Editing an antibody Fv against Group-specific protein

The target is Group-specific protein: MRLEYRLNDEAKQYPALWNYADISVSEAVARMTCEYFIKEGDTYVVTATAMDPDRTAVLYVQKETFFDDPSEPTYSHIGFEIRELQGADSILIESKDVWNHEEILSSLHSDILYIQRNGMPMEFTLDSREIDEDRKCYVYYGKFTGEHR

The starting Fv, numbered sequentially along each chain: VH: EVQLQESGPSLVKPSQTLSLTCSVTGDSRRFRIWSWIRKFPGNKLEYMGYITRKGNTYYHPSLKSRISITRDTSKNQHYLQLSSVTTEDTATYYCANLSNNYWGEGTLVTVSA VL: DIVLTQSPATLSVTPGDSVSLSCRASQSVDNRLHWYQQKSHESPRLLIKYANQLQSGIPSRFSGSGSGTDFTLSINSVETEDFGMYFCQQVLSEVVTFGGGTKLEIK

Predicted structure:
């Protein structure tokens, strides 16, 4: 299916910034789930999503900030990272490199994850999600609540 | 490049609320967290808390009952409020993004009668 | 809170001397310790990340070492622009903490 990122600028009639002519439905759903999109060092916030009548997935974005990129892992296929937000850094909790988006969709879409720590499934709540094309990964940012199952 | 600038009153009376603004200008980075730090007389640094790009906050436990950090993404600003201040809250206040090593210039706030 | 103890509190040296500044943590912070310099009327300046990673634009006379609880910032042949405060910062826990600082001053 087709997917487009469009600038959320009514005065310019929402110009397309990028288009992807042939992506899977699962990739389109994963991208539409992420509040943030990173490409070529730039960060975009997704302000709205739509499906056009021709079955084009549309993500309306605004440019936020540029990133002075630290050395971070890059993935071969589809990366998925879980990162804990802390005051001085974002701490990598888990990572995997998977072959298809279906393997990450349920986690990526969830508001709460349970992550094993010291043999206990600890509650981890969502802050934000991003698709980082520069690193070929999705990132789930969140925070441990202190609860467990 | 990116600049962070604190603004607000330099003098606050005891029991009032200290309110500061951090303005981010220039070619901003992919900031995910905005922090407030203060430096007391005698050069002691204290981490106060942060706000994420989604608006979720963390506050140092010693300040949790008195602190509020908020942001306005449309203005590229974030704000510190510290209620019920005493003379012990006299410090230079910094806004920062620590992961990318950006610090504001700092603003001295004096709490006195 | 993880307490960081810096020593000495003040270090008086002549330009050209080599010095070492100590930071000791109350519990292991692995390599998650950073070093900052702060000159009068300036913001803190990051020197070293993760115990020993010299930051871009920082002179090579600065180096860091240590892990766990004991960390050292070394300045080989101090220059006049190096005088000021030096702070360590731990980033292991969500409660970020700083050391009390070491003042490097001209003898």
């Amino acid at each position: 299916m087709r997917l487009e990122y469009r600038l959320n600028d009514e005065a310019k009639q929402y110009p397309a910034l990028w288009n992807y002519a042939d992506i899977s439905v699962s990739e389109a759903v994963a991208r539409m789930t992420c509040e943030y999109f990173i490409k070529e060092g730039d960060t975009y916030v997704v302000t709205a999503t739509a499906m056009d009548p021709d079955r084009t997935a549309v993500l309306y974005v605004q440019k936020e900030t540029f990133f002075d990129d630290p050395s971070e892992p890059t993935y071969s296929h589809i990366g998925f990272e879980i990162r804990e937000l802390q005051g001085a850094d974002s701490i990598l909790i888990e990572s995997k490199d998977v072959w298809n988006h279906e393997e990450i969709l349920s986690s990526l879409h969830s508001d709460i994850l349970y992550i094993q720590r010291n043999g206990m499934p600890m509650e981890f709540t969502l802050d934000s999600r991003e698709i980082d094309e520069d690193r070929k990964c999705y990132v789930y940012y969140g925070k441990f609540t202190g609860e467990h199952r | 490049e990116v600049q962070l600038q604190e603004s607000g009153p330099s003098l606050v009376k005891p029991s009032q609320t200290l309110s500061l603004t951090c303005s981010v200008t220039g070619d901003s980075r992919r900031f995910r967290i905005w922090s407030w730090i203060r430096k007391f007389p005698g050069n002691k640094l204290e981490y106060m808390g942060y706000i994420t790009r989604k608006g979720n906050t963390y506050y140092h436990p010693s300040l949790k009952s008195r602190i509020s950090i908020t942001r306005d993404t449309s203005k590229n600003q974030h704000y510190l409020q510290l209620s019920s201040v005493t003379t012990e809250d006299t410090a230079t206040y910094y806004c920062a993004n620590l992961s990318n090593n950006y610090w504001g210039e700092g603003t001295l706030v004096t709490v006195s009668a | 809170d993880i307490v960081l103890t810096q020593s000495p509190a003040t270090l008086s040296v002549t330009p050209g001397d080599s010095v070492s500044l100590s930071c000791r943590a109350s519990q292991s912070v692995d390599n998650r310790l950073h070093w900052y310099q702060q000159k009068s009327h300036e913001s803190p300046r990051l020197l070293i990340k993760y115990a020993n990673q010299l930051q871009s634009g920082i002179p090579s006379r600065f180096s860091g070492s240590g892990s766990g609880t004991d960390f050292t910032l070394s300045i080989n042949s101090v220059e006049t622009e190096d005088f000021g405060m030096y702070f360590c910062q731990q980033v292991l826990s969500e409660v970020v903490t700083f050391g009390g600082g070491t003042k490097l001053e001209i003898k």

All structures and binding outcomes here are computed predictions, and none comes from an experiment.

Round 1 applies H:Arg29Asp + H:Ile33Val + H:Leu98Tyr + L:Leu92Glu (H: and L: mark the binder's heavy and light chains; target residues have no prefix). In silico it underperforms the starting design, which remains the baseline. H:Arg29 originally lies against Phe66, Phe67 and Asp68, where aspartate may be repelled, and H:Leu98 rests on Ala88, where tyrosine may be too bulky. The variant cannot be placed reliably, so its contacts are unknown.

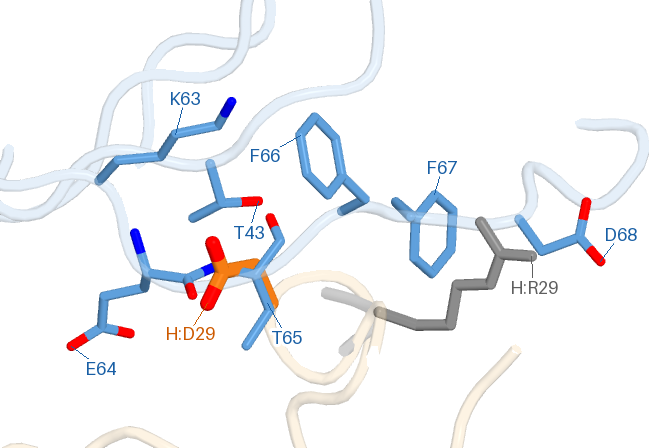
H:Arg29Asp overlaid on the baseline pose near Phe66, Phe67 and Asp68, with the old side chain gray, the new one orange and target residues blue. In every panel, a dashed line is a polar contact in that particular model; the text counts only contacts that most of the models share.

Round 2, H:Thr52Ser + H:Asn100Arg + L:Glu94Asp, underperforms in silico. In the baseline, H:Thr52 hydrogen-bonds to Asp127, L:Glu94 pairs with Lys143, and H:Asn100 has no stable partner. The hydroxyl and the acid both survive editing, and no dependable pose emerges, so the contacts leave this result unexplained.

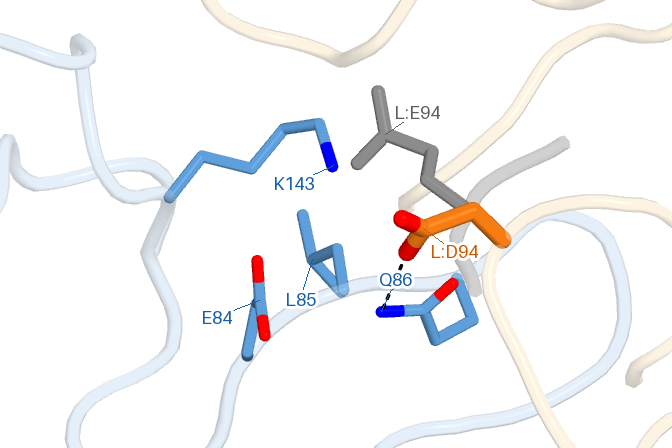
L:Glu94Asp beside Gln86 and Lys143.

In round 3, H:Arg30Glu + H:Tyr50Arg + L:Tyr50Arg underperforms, with no clear binding mode. H:Arg30 forms salt bridges with Asp69 and Asp132, so reversing its charge plausibly turns attraction into repulsion. The edits also remove the ring of H:Tyr50 from Gly87 and the hydroxyl of L:Tyr50 from Asp89.

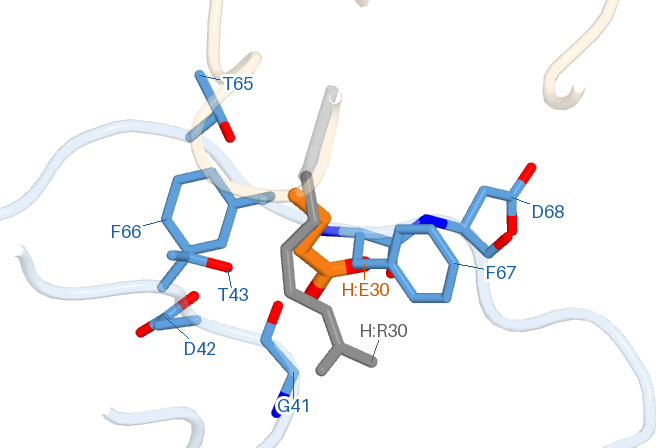
H:Arg30Glu overlaid on the baseline pose near Asp42, Phe67 and Asp68.

H:Ser28Val + H:Arg29Ile + H:Arg30Ser + H:Lys54Leu underperforms in round 4. Serine cannot reproduce the salt bridges of H:Arg30, and leucine replaces a lysine lying beside Asp127. Shedding positive charge may suit this acidic surface poorly, although the new geometry is uncertain.

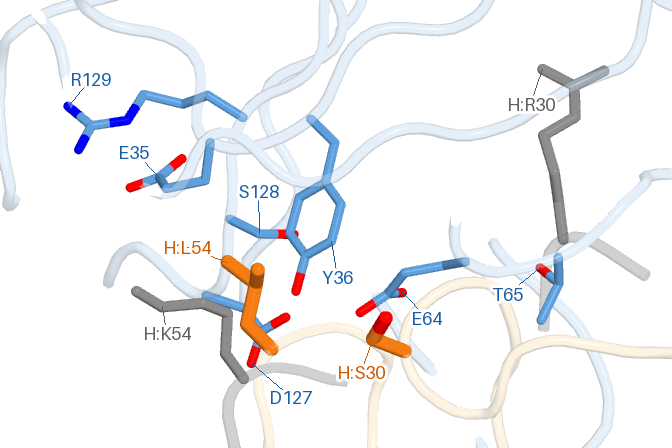
H:Arg30Ser and H:Lys54Leu overlaid on the baseline pose near Tyr36, Asp127 and Ser128.

Round 5 introduces H:Ser28Gly + H:Arg32Trp + H:Arg53Tyr and underperforms in silico. Both baseline arginines pair with Glu130, and H:Arg53 also engages Tyr36 and Ser128. Neutral rings would leave Glu130 without either counter-charge, a possible cause that the unresolved pose cannot confirm.

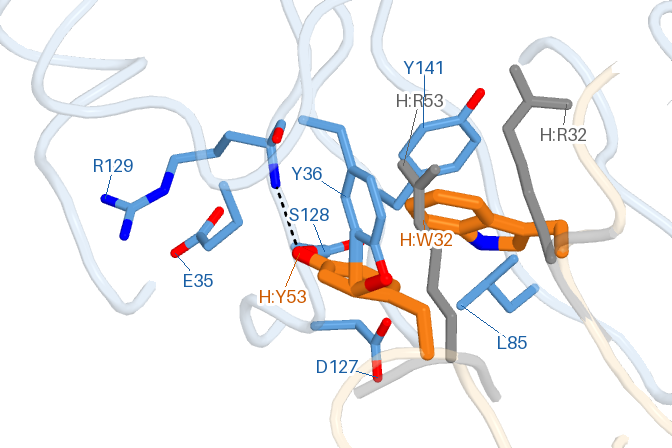
H:Arg53Tyr and H:Arg32Trp among Tyr36, Ser128 and Tyr141.

With H:Tyr50Gly + H:Ser99His + L:Leu92Val, round 6 underperforms and yields no trustworthy structure. H:Ser99 and L:Leu92 only graze the target, whereas H:Tyr50 covers Gly87. A target glycine exposes backbone for a ring to lie on, so deleting that ring probably leaves a gap.

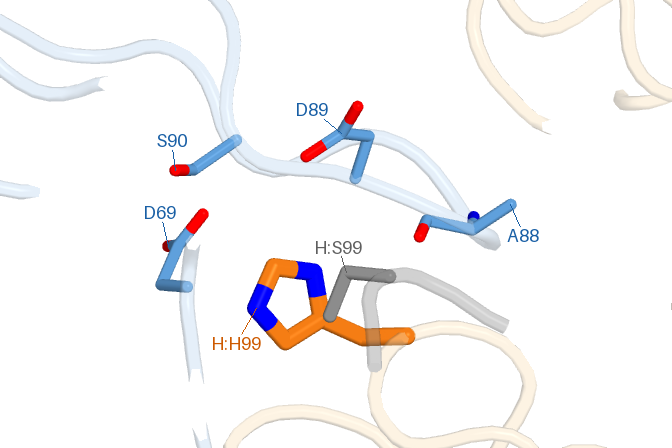
H:Ser99His beside Ala88, Asp89 and Ser90.

The round 7 variant, H:Arg30Met + H:Asn56His + H:Tyr58Asn + H:Leu98Met, underperforms the baseline. Methionine keeps much of the length of H:Arg30 but none of its charge, and histidine may not preserve the hydrogen bond from H:Asn56 to Asp127. With the placement in doubt, neither can be singled out.

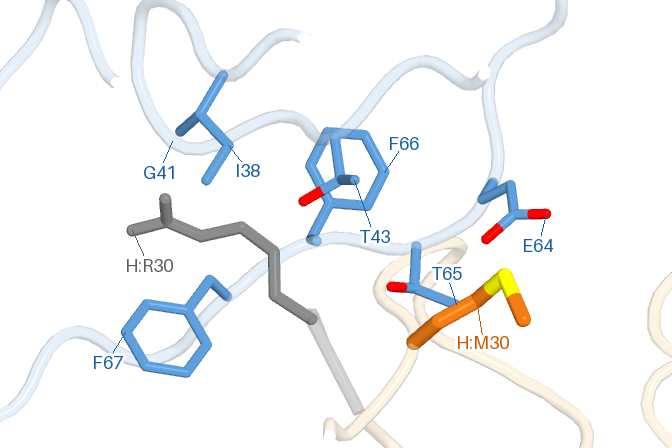
H:Arg30Met overlaid on the baseline pose near Ile38, Phe66 and Phe67.

Round 8 combines H:Tyr50Phe + H:Thr52Trp + L:Leu92Gly, which underperforms in silico. H:Thr52 sits against Leu85 while bonding to Asp127. Tryptophan removes its hydroxyl and adds considerable bulk, so crowding is a reasonable inference, though no firm pose shows it.

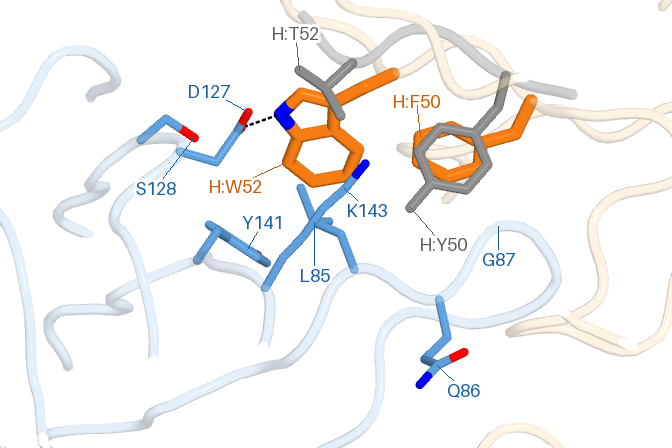
H:Thr52Trp and H:Tyr50Phe near Leu85, Gly87 and Asp127.

H:Ser28Arg + H:Arg30Tyr + H:Lys54Trp + L:Tyr50Phe, tried in round 9, underperforms and has no settled orientation. Tyrosine lacks the charge that H:Arg30 offers Asp69 and Asp132, and phenylalanine cannot hydrogen-bond to Asp89 as L:Tyr50 does. Either loss could contribute.

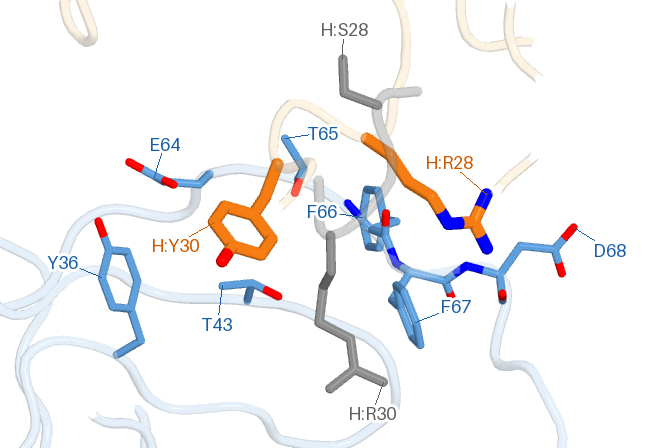
H:Arg30Tyr and H:Ser28Arg overlaid on the baseline pose near Tyr36, Glu64 and Thr65.

In round 10, H:Arg29Ile + H:Arg30Gln + L:Glu94Asp underperforms. The acid facing Lys143 is only shortened, but the heavy-chain loop loses both edited arginines. Glutamine's inability to replace the ion pairs of H:Arg30 is a candidate cause, with the new contacts undetermined.

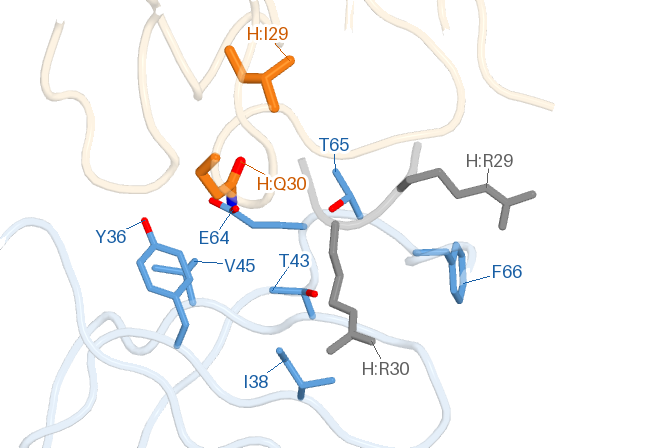
H:Arg30Gln and H:Arg29Ile overlaid on the baseline pose near Ile38, Thr65 and Phe66.

Round 11 makes H:Asp27Tyr + H:Arg53Lys + H:Asn56Ser + L:Ser93Ala and underperforms in silico, without a credible pose. Lysine keeps the charge of H:Arg53 but lacks the flat guanidinium group that may help it engage Tyr36, Ser128 and Glu130 together. Serine may also fall short of Asp127, which H:Asn56 reaches.

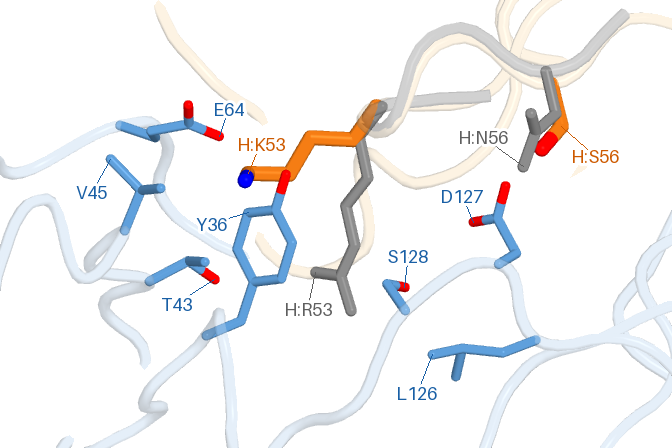
H:Arg53Lys and H:Asn56Ser overlaid on the baseline pose near Tyr36, Asp127 and Ser128.

Round 12, H:Phe31Ile + H:Ile33Leu + H:Lys54Gly + L:Glu94Asp, outperforms in silico and becomes the baseline. Where H:Lys54 leaned on Asp127 and Ser128, glycine hydrogen-bonds to Asp127 through its backbone, perhaps helped by greater flexibility. H:Arg53 gains packing against Ser128, and H:Leu33 meets Gly87 instead of Leu85 and Gln86. L:Asp94 keeps the Lys143 salt bridge and adds a hydrogen bond to the Gly87 backbone. H:Ile31, like the phenylalanine, makes no lasting contact. L:Glu94Asp also appears in two rejected variants, so it does not guarantee a gain.

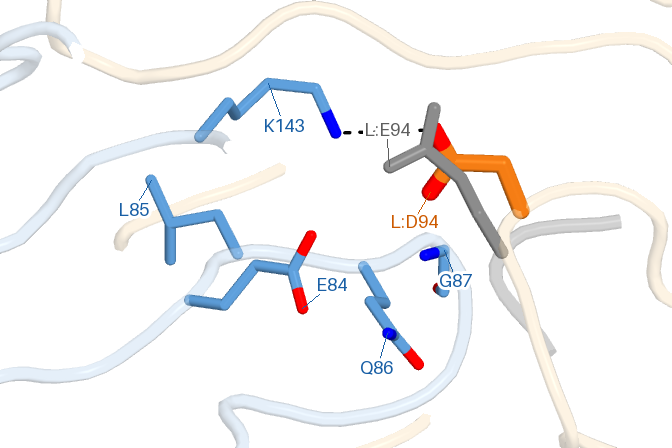
L:Glu94Asp beside Gln86, Gly87 and Lys143.

With H:Tyr50Trp + H:Thr52Ser + L:Val95Pro, round 13 outperforms that baseline, and all three edits carry forward. The broader ring of H:Trp50 covers Leu85 as well as Gly87, giving up a hydrogen bond that the tyrosine had acquired with Lys143. H:Ser52 releases Leu85 but still bonds to Asp127, so the smaller residue may make room for the larger. L:Pro95 has no consistent target contact. Elsewhere, H:Arg29 reaches Glu64, the backbones of H:Thr57 and L:Ser93 bond to Lys143 and Gln86 respectively, and L:Asp94 loses its salt bridge.

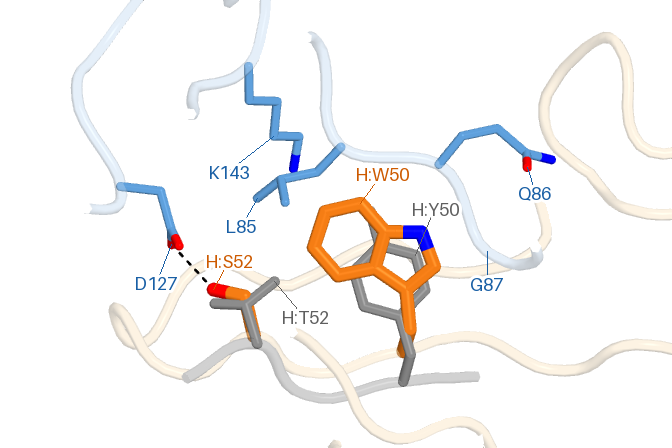
H:Tyr50Trp and H:Thr52Ser near Leu85, Gly87 and Asp127.

H:Arg30Trp + H:Arg32Gln + H:Gly55Lys underperforms in round 14 and is discarded. The pose shifts: H:Trp30 lies on Val45 and Thr47 with a backbone hydrogen bond to Tyr36, while H:Gln32 touches Tyr36 and Leu85 and bonds to Ser128. H:Lys55 only brushes Asp127. These contacts apparently fail to offset the combined loss of the arginines' salt bridges to Asp132 and Glu130 and of H:Arg53's hold on Tyr36 and hydrogen bond to Ser128.

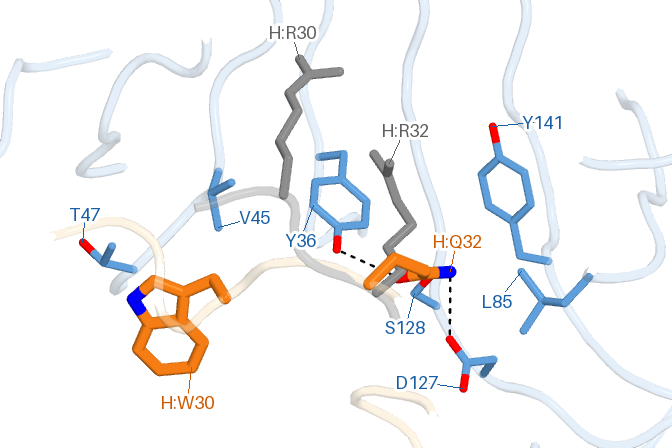
H:Arg30Trp and H:Arg32Gln near Tyr36, Val45 and Ser128, with the old binder overlaid on the new pose.

Round 15 applies H:Arg29Ile + H:Trp50Tyr + H:Asn100Arg, which outperforms the baseline in silico by a wide margin and is kept. H:Arg100 forms a salt bridge with Asp68 from a previously idle position. H:Ile29 gives up the arginine's contacts along Glu64 to Phe67, while H:Ser28 gains packing and a hydrogen bond with Glu64, and the H:Arg30 backbone bonds to Tyr36. The restored H:Tyr50 covers only Gly87, and H:Arg32 lets go of Glu130 and Tyr141. The new ion pair and rearranged loop contacts plausibly outweigh these losses. However, H:Arg29Ile and H:Asn100Arg each occur in rejected variants, so the credit belongs to the combination on this baseline.

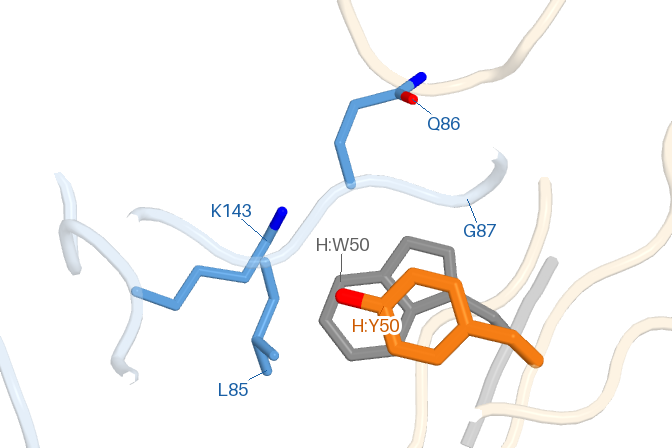
H:Trp50Tyr beside Leu85, Gly87 and Lys143.

The round 15 design is the best overall, far outperforming the start in silico. It carries H:Arg29Ile + H:Phe31Ile + H:Ile33Leu + H:Thr52Ser + H:Lys54Gly + H:Asn100Arg + L:Glu94Asp + L:Val95Pro.

Its sequence: VH: EVQLQESGPSLVKPSQTLSLTCSVTGDSIRIRLWSWIRKFPGNKLEYMGYISRGGNTYYHPSLKSRISITRDTSKNQHYLQLSSVTTEDTATYYCANLSRNYWGEGTLVTVSA VL: DIVLTQSPATLSVTPGDSVSLSCRASQSVDNRLHWYQQKSHESPRLLIKYANQLQSGIPSRFSGSGSGTDFTLSINSVETEDFGMYFCQQVLSDPVTFGGGTKLEIK

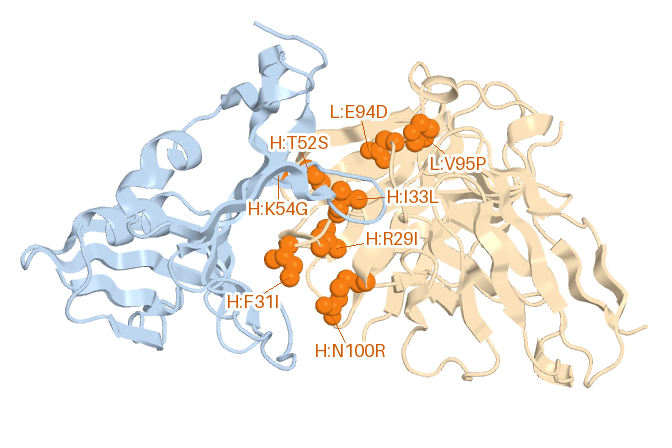
The final complex, with the target pale blue, the binder pale orange and side chains that differ from the start as orange spheres.

The predictions favor a binder that encloses the target loop around Gly87 and Ala88 while supplying polar partners to the surrounding acids. Gly87 takes an aromatic ring from H:Tyr50 and aliphatic packing from H:Leu33 and L:Val96, while Ala88 takes H:Leu98, L:Val91 and a backbone hydrogen bond from H:Ser99. At the rim, the hydroxyl of L:Tyr50 serves Asp89, and the short acid L:Asp94 bonds to Gln86 and Gly87 and, in the final model, pairs with Lys143.

Around Asp127, the favored residues are compact hydrogen-bond partners: H:Ser52, H:Asn56 and the backbone of H:Gly54. Arginine suits Glu130 and Asp68, reached by H:Arg53 and H:Arg100. In the first heavy-chain loop, H:Ser28 bonds to Glu64, H:Arg30 bonds to Tyr36 and Gln62, and H:Ile31 ends up packed among Tyr36, Thr43, Glu64 and Thr65.

The predictions disfavor every variant that replaces H:Arg30, H:Arg32, H:Arg53, H:Asn56 or L:Tyr50, removes the ring at H:Tyr50, or puts large hydrophobic side chains beside Asp127. Because every edit is tested alongside others, these are patterns across combinations and do not establish the effect of any single residue.